# A minibinder against an AlpA family regulator, change by change

The target, an AlpA family transcriptional regulator from Comamonadaceae (possibly one domain of it): MPATAALTQPDSLLRVEPHITQRMGISRSSWWKGVKDGKFSPGIKLSPRVTVWKASEIDALIASIGK

The starting binder, 94 residues long: MFNFDNLDEVIDQFEDKVNDVIIARKKSEEEYKKALKELVELYLEFVEAYEKSDDKSDSERKEKKELLDDLYDILEAVAGDDAKEAIEEYRKKQ

Predicted starting complex, target first:
Amino acid sequence: MPATAALTQPDSLLRVEPHITQRMGISRSSWWKGVKDGKFSPGIKLSPRVTVWKASEIDALIASIGK
Amino acid sequence: MFNFDNLDEVIDQFEDKVNDVIIARKKSEEEYKKALKELVELYLEFVEAYEKSDDKSDSERKEKKELLDDLYDILEAVAGDDAKEAIEEYRKKQ
């Protein structure tokens, strides 16, 4: 079951809106301020106009908050 | 380049350049200021396009305005007074 779960949970690519803002419950500007302040990593350029983050990175970040 | 019929493209293009500003700042002040100037110019091109657009409904107009307000909030969050200064400089040249 863990191997099957790994196959059904591929690491997806998230945009700031709606993915990150909904998962974290913060605004676009708050997200970018966190990136600017070094709390969050800069995005990966998927293409010249598309910047994304890995879902596993965002989920790990959320799990670490409050520790 | 600017297309208000696809708000997702507007925000994607803008946020890509926001990411560039953040990366450039880690490299040098010169690269940061250049990237910020490009970001501010893009923002102001969107503002101009918004002011000239022929929207078919009040809700479409409001949705576009709210997007532009979000973009400005991002500019302030990442560059603060530097963004305000760059906007002022751009507008003096117009």

The site includes a helical stretch of the target carrying R28, S29, W32, K33, V35 and K36. Target loops contribute R15, V16, E17, P42, G43 and R49, and strands contribute K45, V50 and T51. The surface thus mixes positive charges with an aromatic ring and accessible backbone groups. Binder helix 1 spans the site, while helix 3 meets the helical stretch.

All structures and binding outcomes here are computed predictions, and none comes from an experiment. Each variant changes the incumbent, the best binder so far, and is compared with it.

## Helix 1 across the site

The first variant combines D20→G and I22→F. Binder D20 forms a salt bridge with target K45, and I22 rests against target W32, V35 and K36. The variant ranks worse than the starting design. F22 keeps the same partners, but G20 has no lasting contact, and binder I23 and V78 lose their packing on target P42 and K36, respectively. The missing salt bridge, glycine's low helix propensity or the bulkier ring could each contribute.

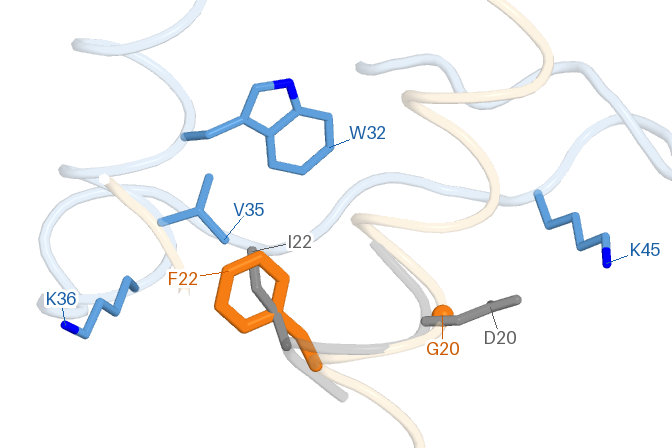
D20→G and I22→F beside target W32, V35, K36 and K45, with old side chains gray, new ones orange and target residues blue. Throughout, dashed lines are the polar contacts of just the one model drawn; some don't hold up in repeat predictions, and the text doesn't count them.

Next come E15→N and K26→L. Binder E15 lies against target V16 and W32 and hydrogen-bonds to the tryptophan, while K26 only grazes target P42. Computed binding goes down sharply. The binder can no longer be placed reliably, so there are no new contacts to read. Losing the acid at position 15 may matter, but the two changes cannot be separated here.

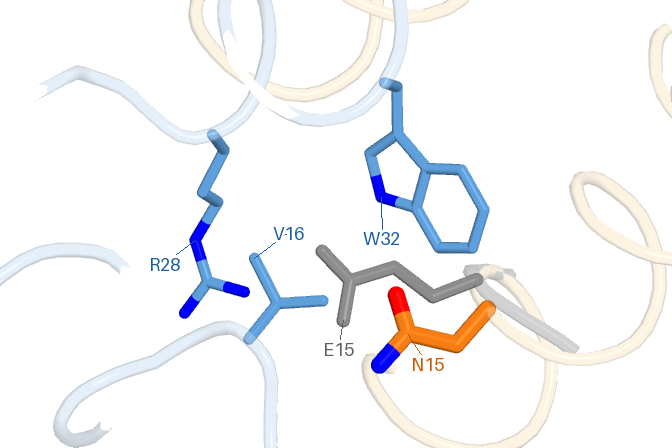
E15→N, overlaid on the incumbent's pose, with target V16, R28 and W32.

D16→E and V18→M each lengthen a side chain. Binder D16 pairs with target K45, touches R49 and hydrogen-bonds to T51; binder V18 meets target W32. This variant scores below the incumbent. Its placement is uncertain, so crowding by either longer side chain is only a possible explanation.

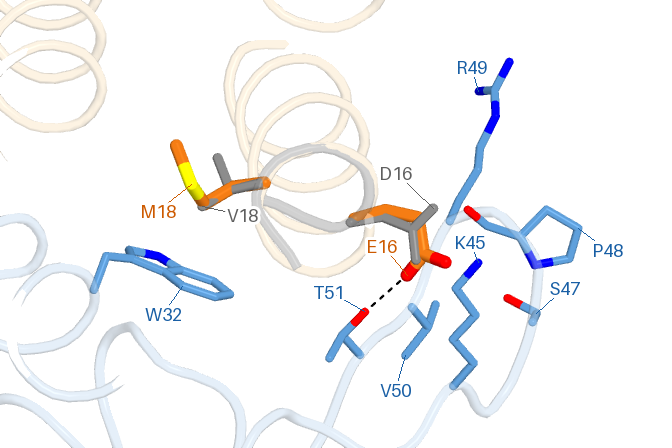
D16→E and V18→M with target W32, K45, R49, V50 and T51.

## Around target R28, S29 and W32

I11→V removes one carbon from a binder side chain that leans on target R28. Predicted binding is essentially unchanged, and I11 stays. Valine still reaches the arginine, suggesting that the extra carbon adds little.

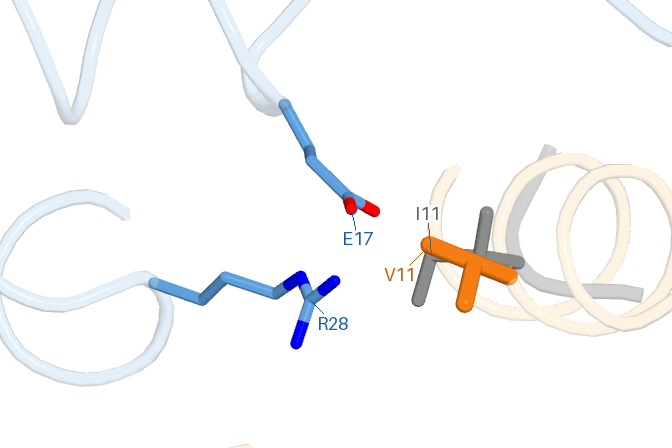
I11→V near target E17 and R28.

On helix 3, D73→S replaces an acid that only brushes target S29. The variant ranks level with the incumbent and is not adopted. Serine makes the same marginal contact, so this position seems to contribute little with either residue.

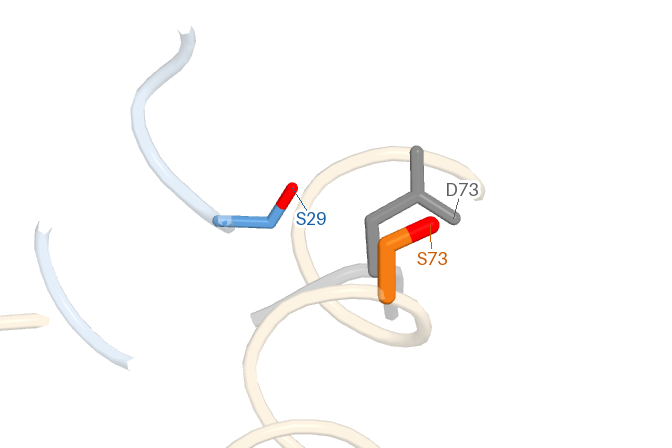
D73→S beside target S29.

D70→Y and A77→N also alter helix 3, where D70 skims target R28 and A77 sits against target K33. The calculation disfavors the pair. Y70 lies across target R28 and S29, and binder N77 and D73 both hydrogen-bond to that serine. However, packing is lost between binder E15 and target V16, binder I74 and target R28, and binder V78 and target W32. The new contacts apparently come at the expense of the existing fit.

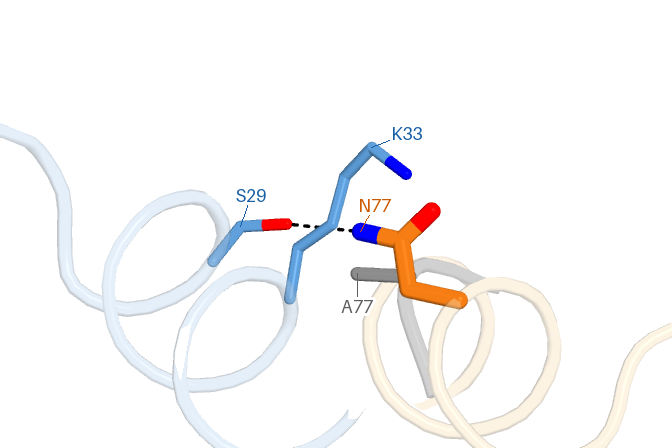
A77→N with target S29 and K33.

E15→D and V18→A shorten two binder residues that touch target W32, with E15 also reaching target V16. The variant ranks better and becomes the incumbent. D15 keeps both partners and the hydrogen bond to the tryptophan, and A18 still touches the ring. Binder D12 gains packing on target R15, as does binder A77 on target W32, while binder I11 and V78 let go of target R28 and K36, respectively. Shorter side chains may let the helices settle better around the ring, though neither change can be credited alone.

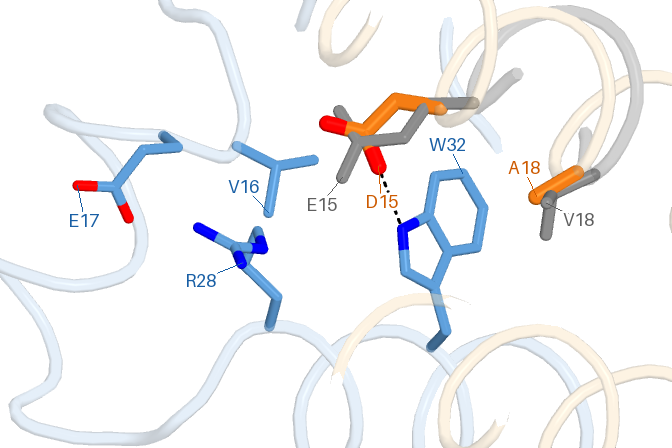
E15→D and V18→A among target V16, E17, R28 and W32.

The next variant joins F14→I with I74→T. Binder F14 has no persistent target contact, whereas I74 lies against target R28, S29 and W32. Together they are predicted to improve binding, and both are carried forward. T74 stays on the tryptophan and hydrogen-bonds to the arginine, which I14 just reaches. Binder I11 now touches target E17 and R28, while binder I22 loses target W32. A small hydroxyl-bearing residue may suit this partly polar patch, or removing the phenyl ring may adjust the binder's own packing.

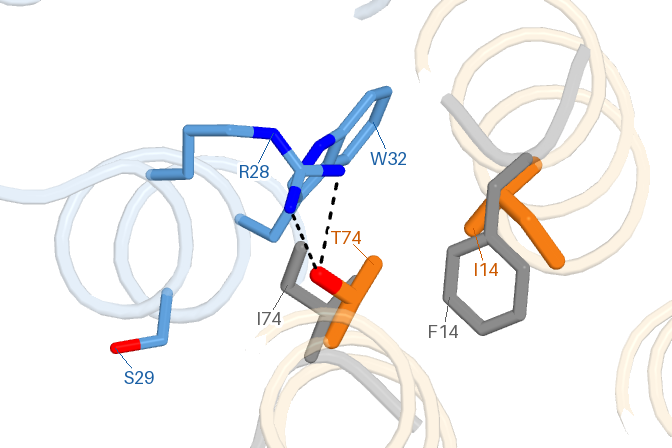
F14→I and I74→T with target R28, S29 and W32.

I14→V and D15→N follow. Binder I14 grazes target R28, while D15 now forms a salt bridge with that arginine as well as contacting target V16 and W32. The variant scores far below the incumbent, and no dependable bound arrangement emerges. Asparagine is about the size of aspartate but neutral, so lost charge pairing is a plausible cause. That agrees with the earlier N15 variant, although both carry a second change.

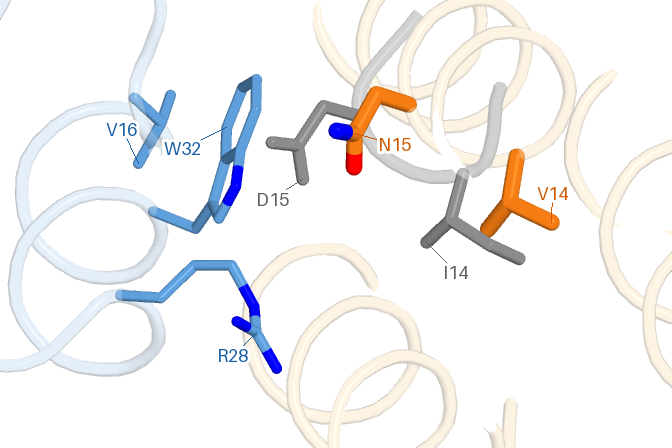
I14→V and D15→N with target V16, R28 and W32.

I11→G removes the binder side chain that touches target E17 and R28. Computed binding goes up, making this the incumbent. The backbone of G11 hydrogen-bonds to target R28, which also gains packing from binder L71 and loses its hydrogen bond to binder T74. Binder I22 returns to target W32. Whereas trimming to valine made no difference earlier, removing the whole side chain may give the arginine access to the backbone, outweighing glycine's usual cost in a helix.

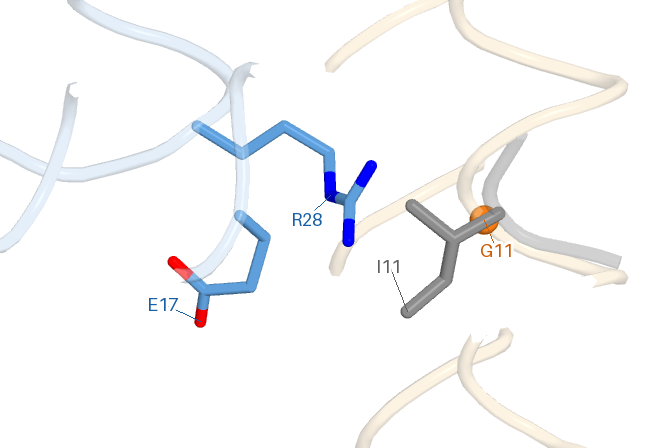
I11→G beside target E17 and R28.

## The rim and the target strands

K26→I and L67→R change binder residues that lightly touch target P42 and R28, respectively. The calculation strongly disfavors this variant. Neither new side chain holds a steady contact, and the loss of such faint ones hardly explains the drop. A new arginine near target R28 could be repelled, but the change at 26 may also be responsible.

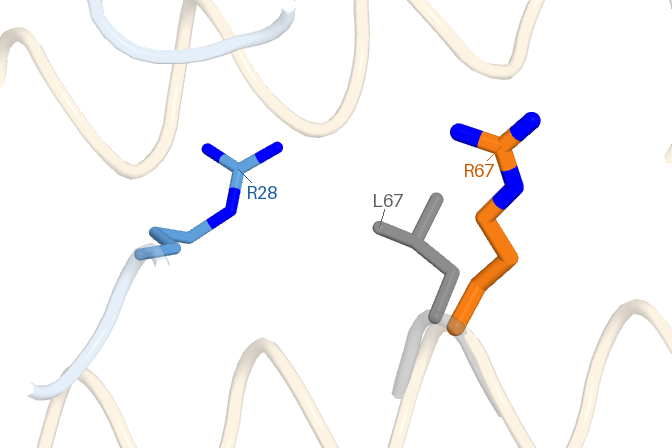
L67→R near target R28.

M1→Q, F2→Y and D16→T arrive together. The first two positions lie in a binder loop with no stable target contact, while D16 engages target K45, R49 and T51. The variant scores above the incumbent, and all three changes are kept. T16 gives up the salt bridge to the lysine, retains the other contacts and adds hydrogen bonds to the backbone of target R49, V50 and T51. Binder N19 takes over from I23 against target P42. Since Q1 and Y2 still make no steady contact, threonine's fit to the backbone is the likeliest explanation, though it is not tested alone.

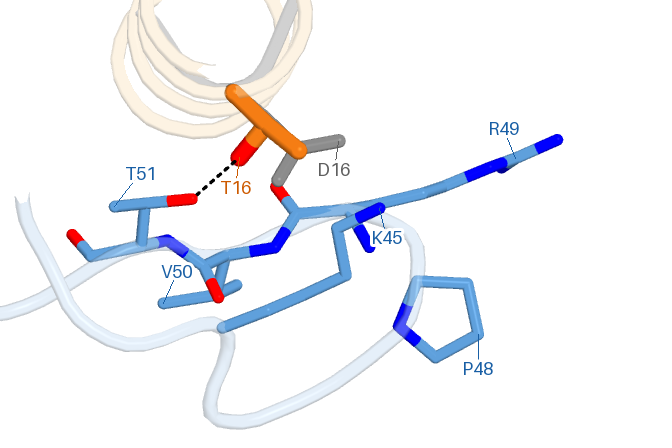
D16→T with target K45, P48, R49, V50 and T51.

## Helices 3 and 1 against the target's helical face and loops

A77→M enlarges a binder residue that now touches target S29, W32 and K33. The ranking hardly moves, so alanine remains. Methionine meets the same residues, which suggests there is room for a flexible side chain but little to gain from it.

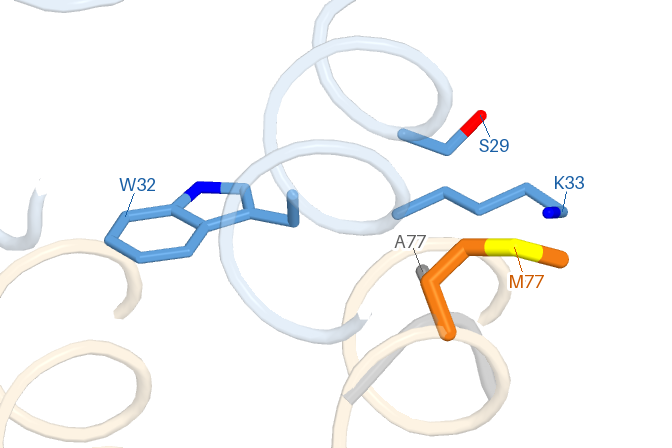
A77→M with target S29, W32 and K33.

A18→M, D70→W and T74→L all add bulk. Binder A18 and T74 touch target W32; binder D70 now packs and forms a salt bridge with target R28, while sitting near the like charge of target E17. The combination is predicted to impair binding severely. M18 and L74 still meet target W32, and W70 rests on target R28 and hydrogen-bonds to S29. Binder I23 regains target P42, but binder I22, L71 and A77 lose target K36, R28 and S29, respectively. The added volume probably disturbs the surrounding fit, with no single change identifiable as the cause.

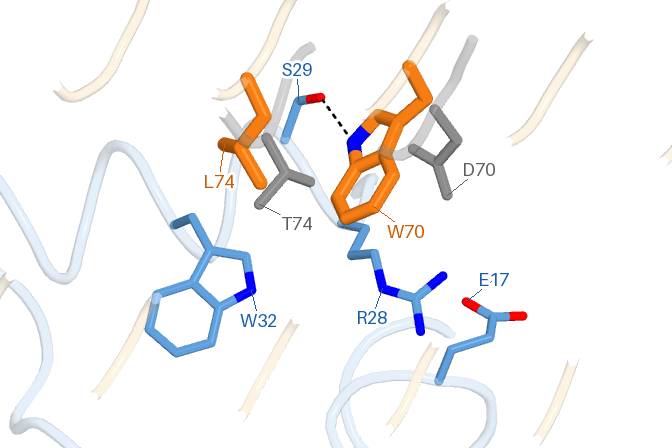
D70→W and T74→L among target E17, R28, S29 and W32.

K26→E reverses the charge of a binder residue that scarcely reaches target P42. It ranks far worse, leaving no trustworthy placement. That faint contact does not explain the result. Charge reversal may not be the whole story either, since variants with neutral leucine or isoleucine here also fall steeply, albeit alongside other changes. The lysine may have a role in the binder's own structure.

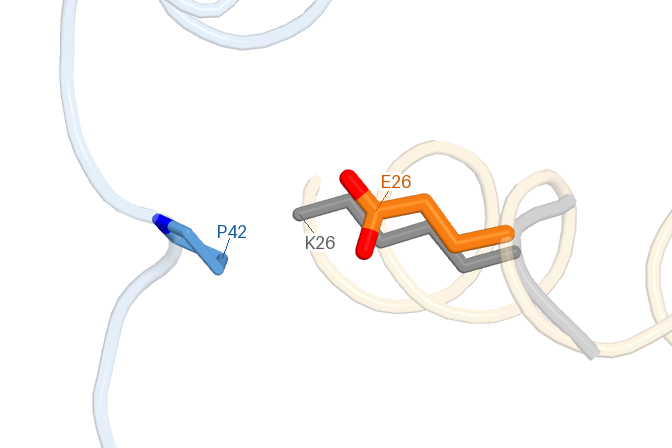
K26→E, overlaid on the incumbent's pose, near target P42.

D15→Y replaces the binder acid that touches target V16, pairs with R28 and hydrogen-bonds to W32. Computed binding drops steeply, and the complex cannot be modelled with confidence. Tyrosine removes the charge and adds a large ring. Taken with the asparagine variants, this suggests that the position needs a carboxylate.

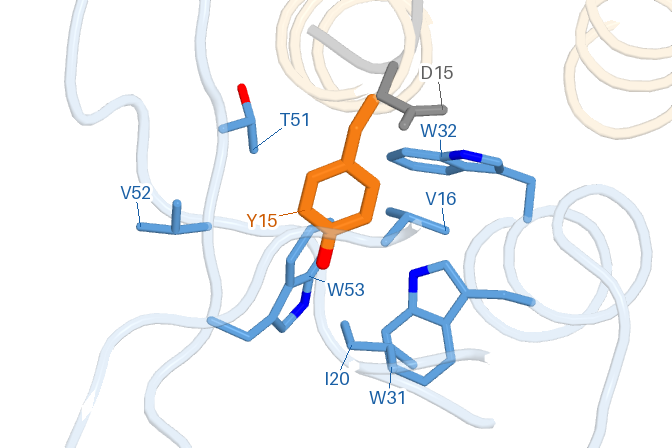
D15→Y, overlaid on the incumbent's pose, with target V16, W31, W32, T51 and W53.

D70→E lengthens the binder acid that pairs with target R28 and lies near target E17. The variant scores about the same, and D70 is retained. E70 still rests against the arginine, but both the salt bridge and the close like charge disappear. The lost attraction and the relieved repulsion may roughly cancel.

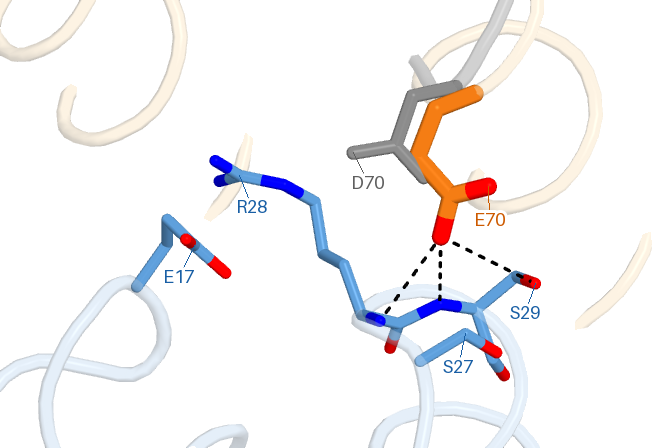
D70→E with target E17, S27, R28 and S29.

## The whole interface

The best design carries M1→Q, F2→Y, I11→G, F14→I, E15→D, D16→T, V18→A and I74→T. It ranks far better than the start, and its interface is predicted with confidence.

Its sequence: QYNFDNLDEVGDQIDTKANDVIIARKKSEEEYKKALKELVELYLEFVEAYEKSDDKSDSERKEKKELLDDLYDTLEAVAGDDAKEAIEEYRKKQ

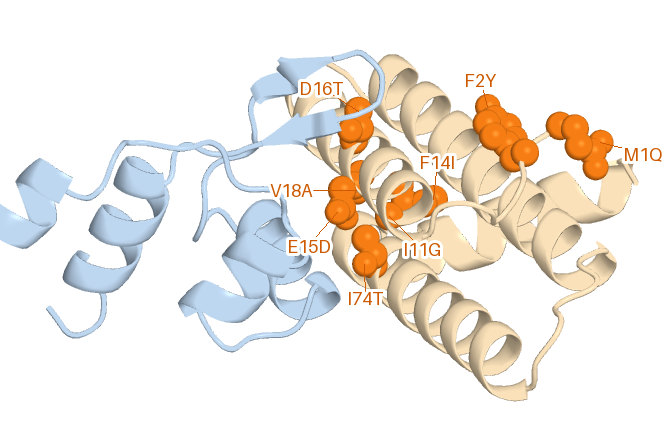
The final complex, with the target pale blue, the binder pale orange and side chains that differ from the start as orange spheres.

The predictions favor a binder built around target W32 and R28. Binder position 15 engages both and appears to need an acid, with aspartate in the best design. Small residues are favored around it: glycine at 11, whose backbone can meet the arginine, and alanine at 18 and threonine at 74 against the tryptophan, the latter two each adopted alongside another change. Binder I22, A77 and V78 complete the packing on the ring, while D70 and L71 meet the arginine.

Toward the target strands, the calculations favor a short polar residue at binder position 16, where threonine bonds to the backbone. Binder N19 bonds to the backbone of target G43, and binder D12 and D20 pair with target R15 and K45, though none of these three is tested alone.

The predictions argue against neutralizing binder position 15 or replacing K26. With less certainty, because the changes come in groups, they also disfavor methionine at 18, aromatic rings at 22 or 70, leucine at 74, glycine at 20 and arginine at 67. Overall, they favor compact side chains and well-placed polar groups over added bulk.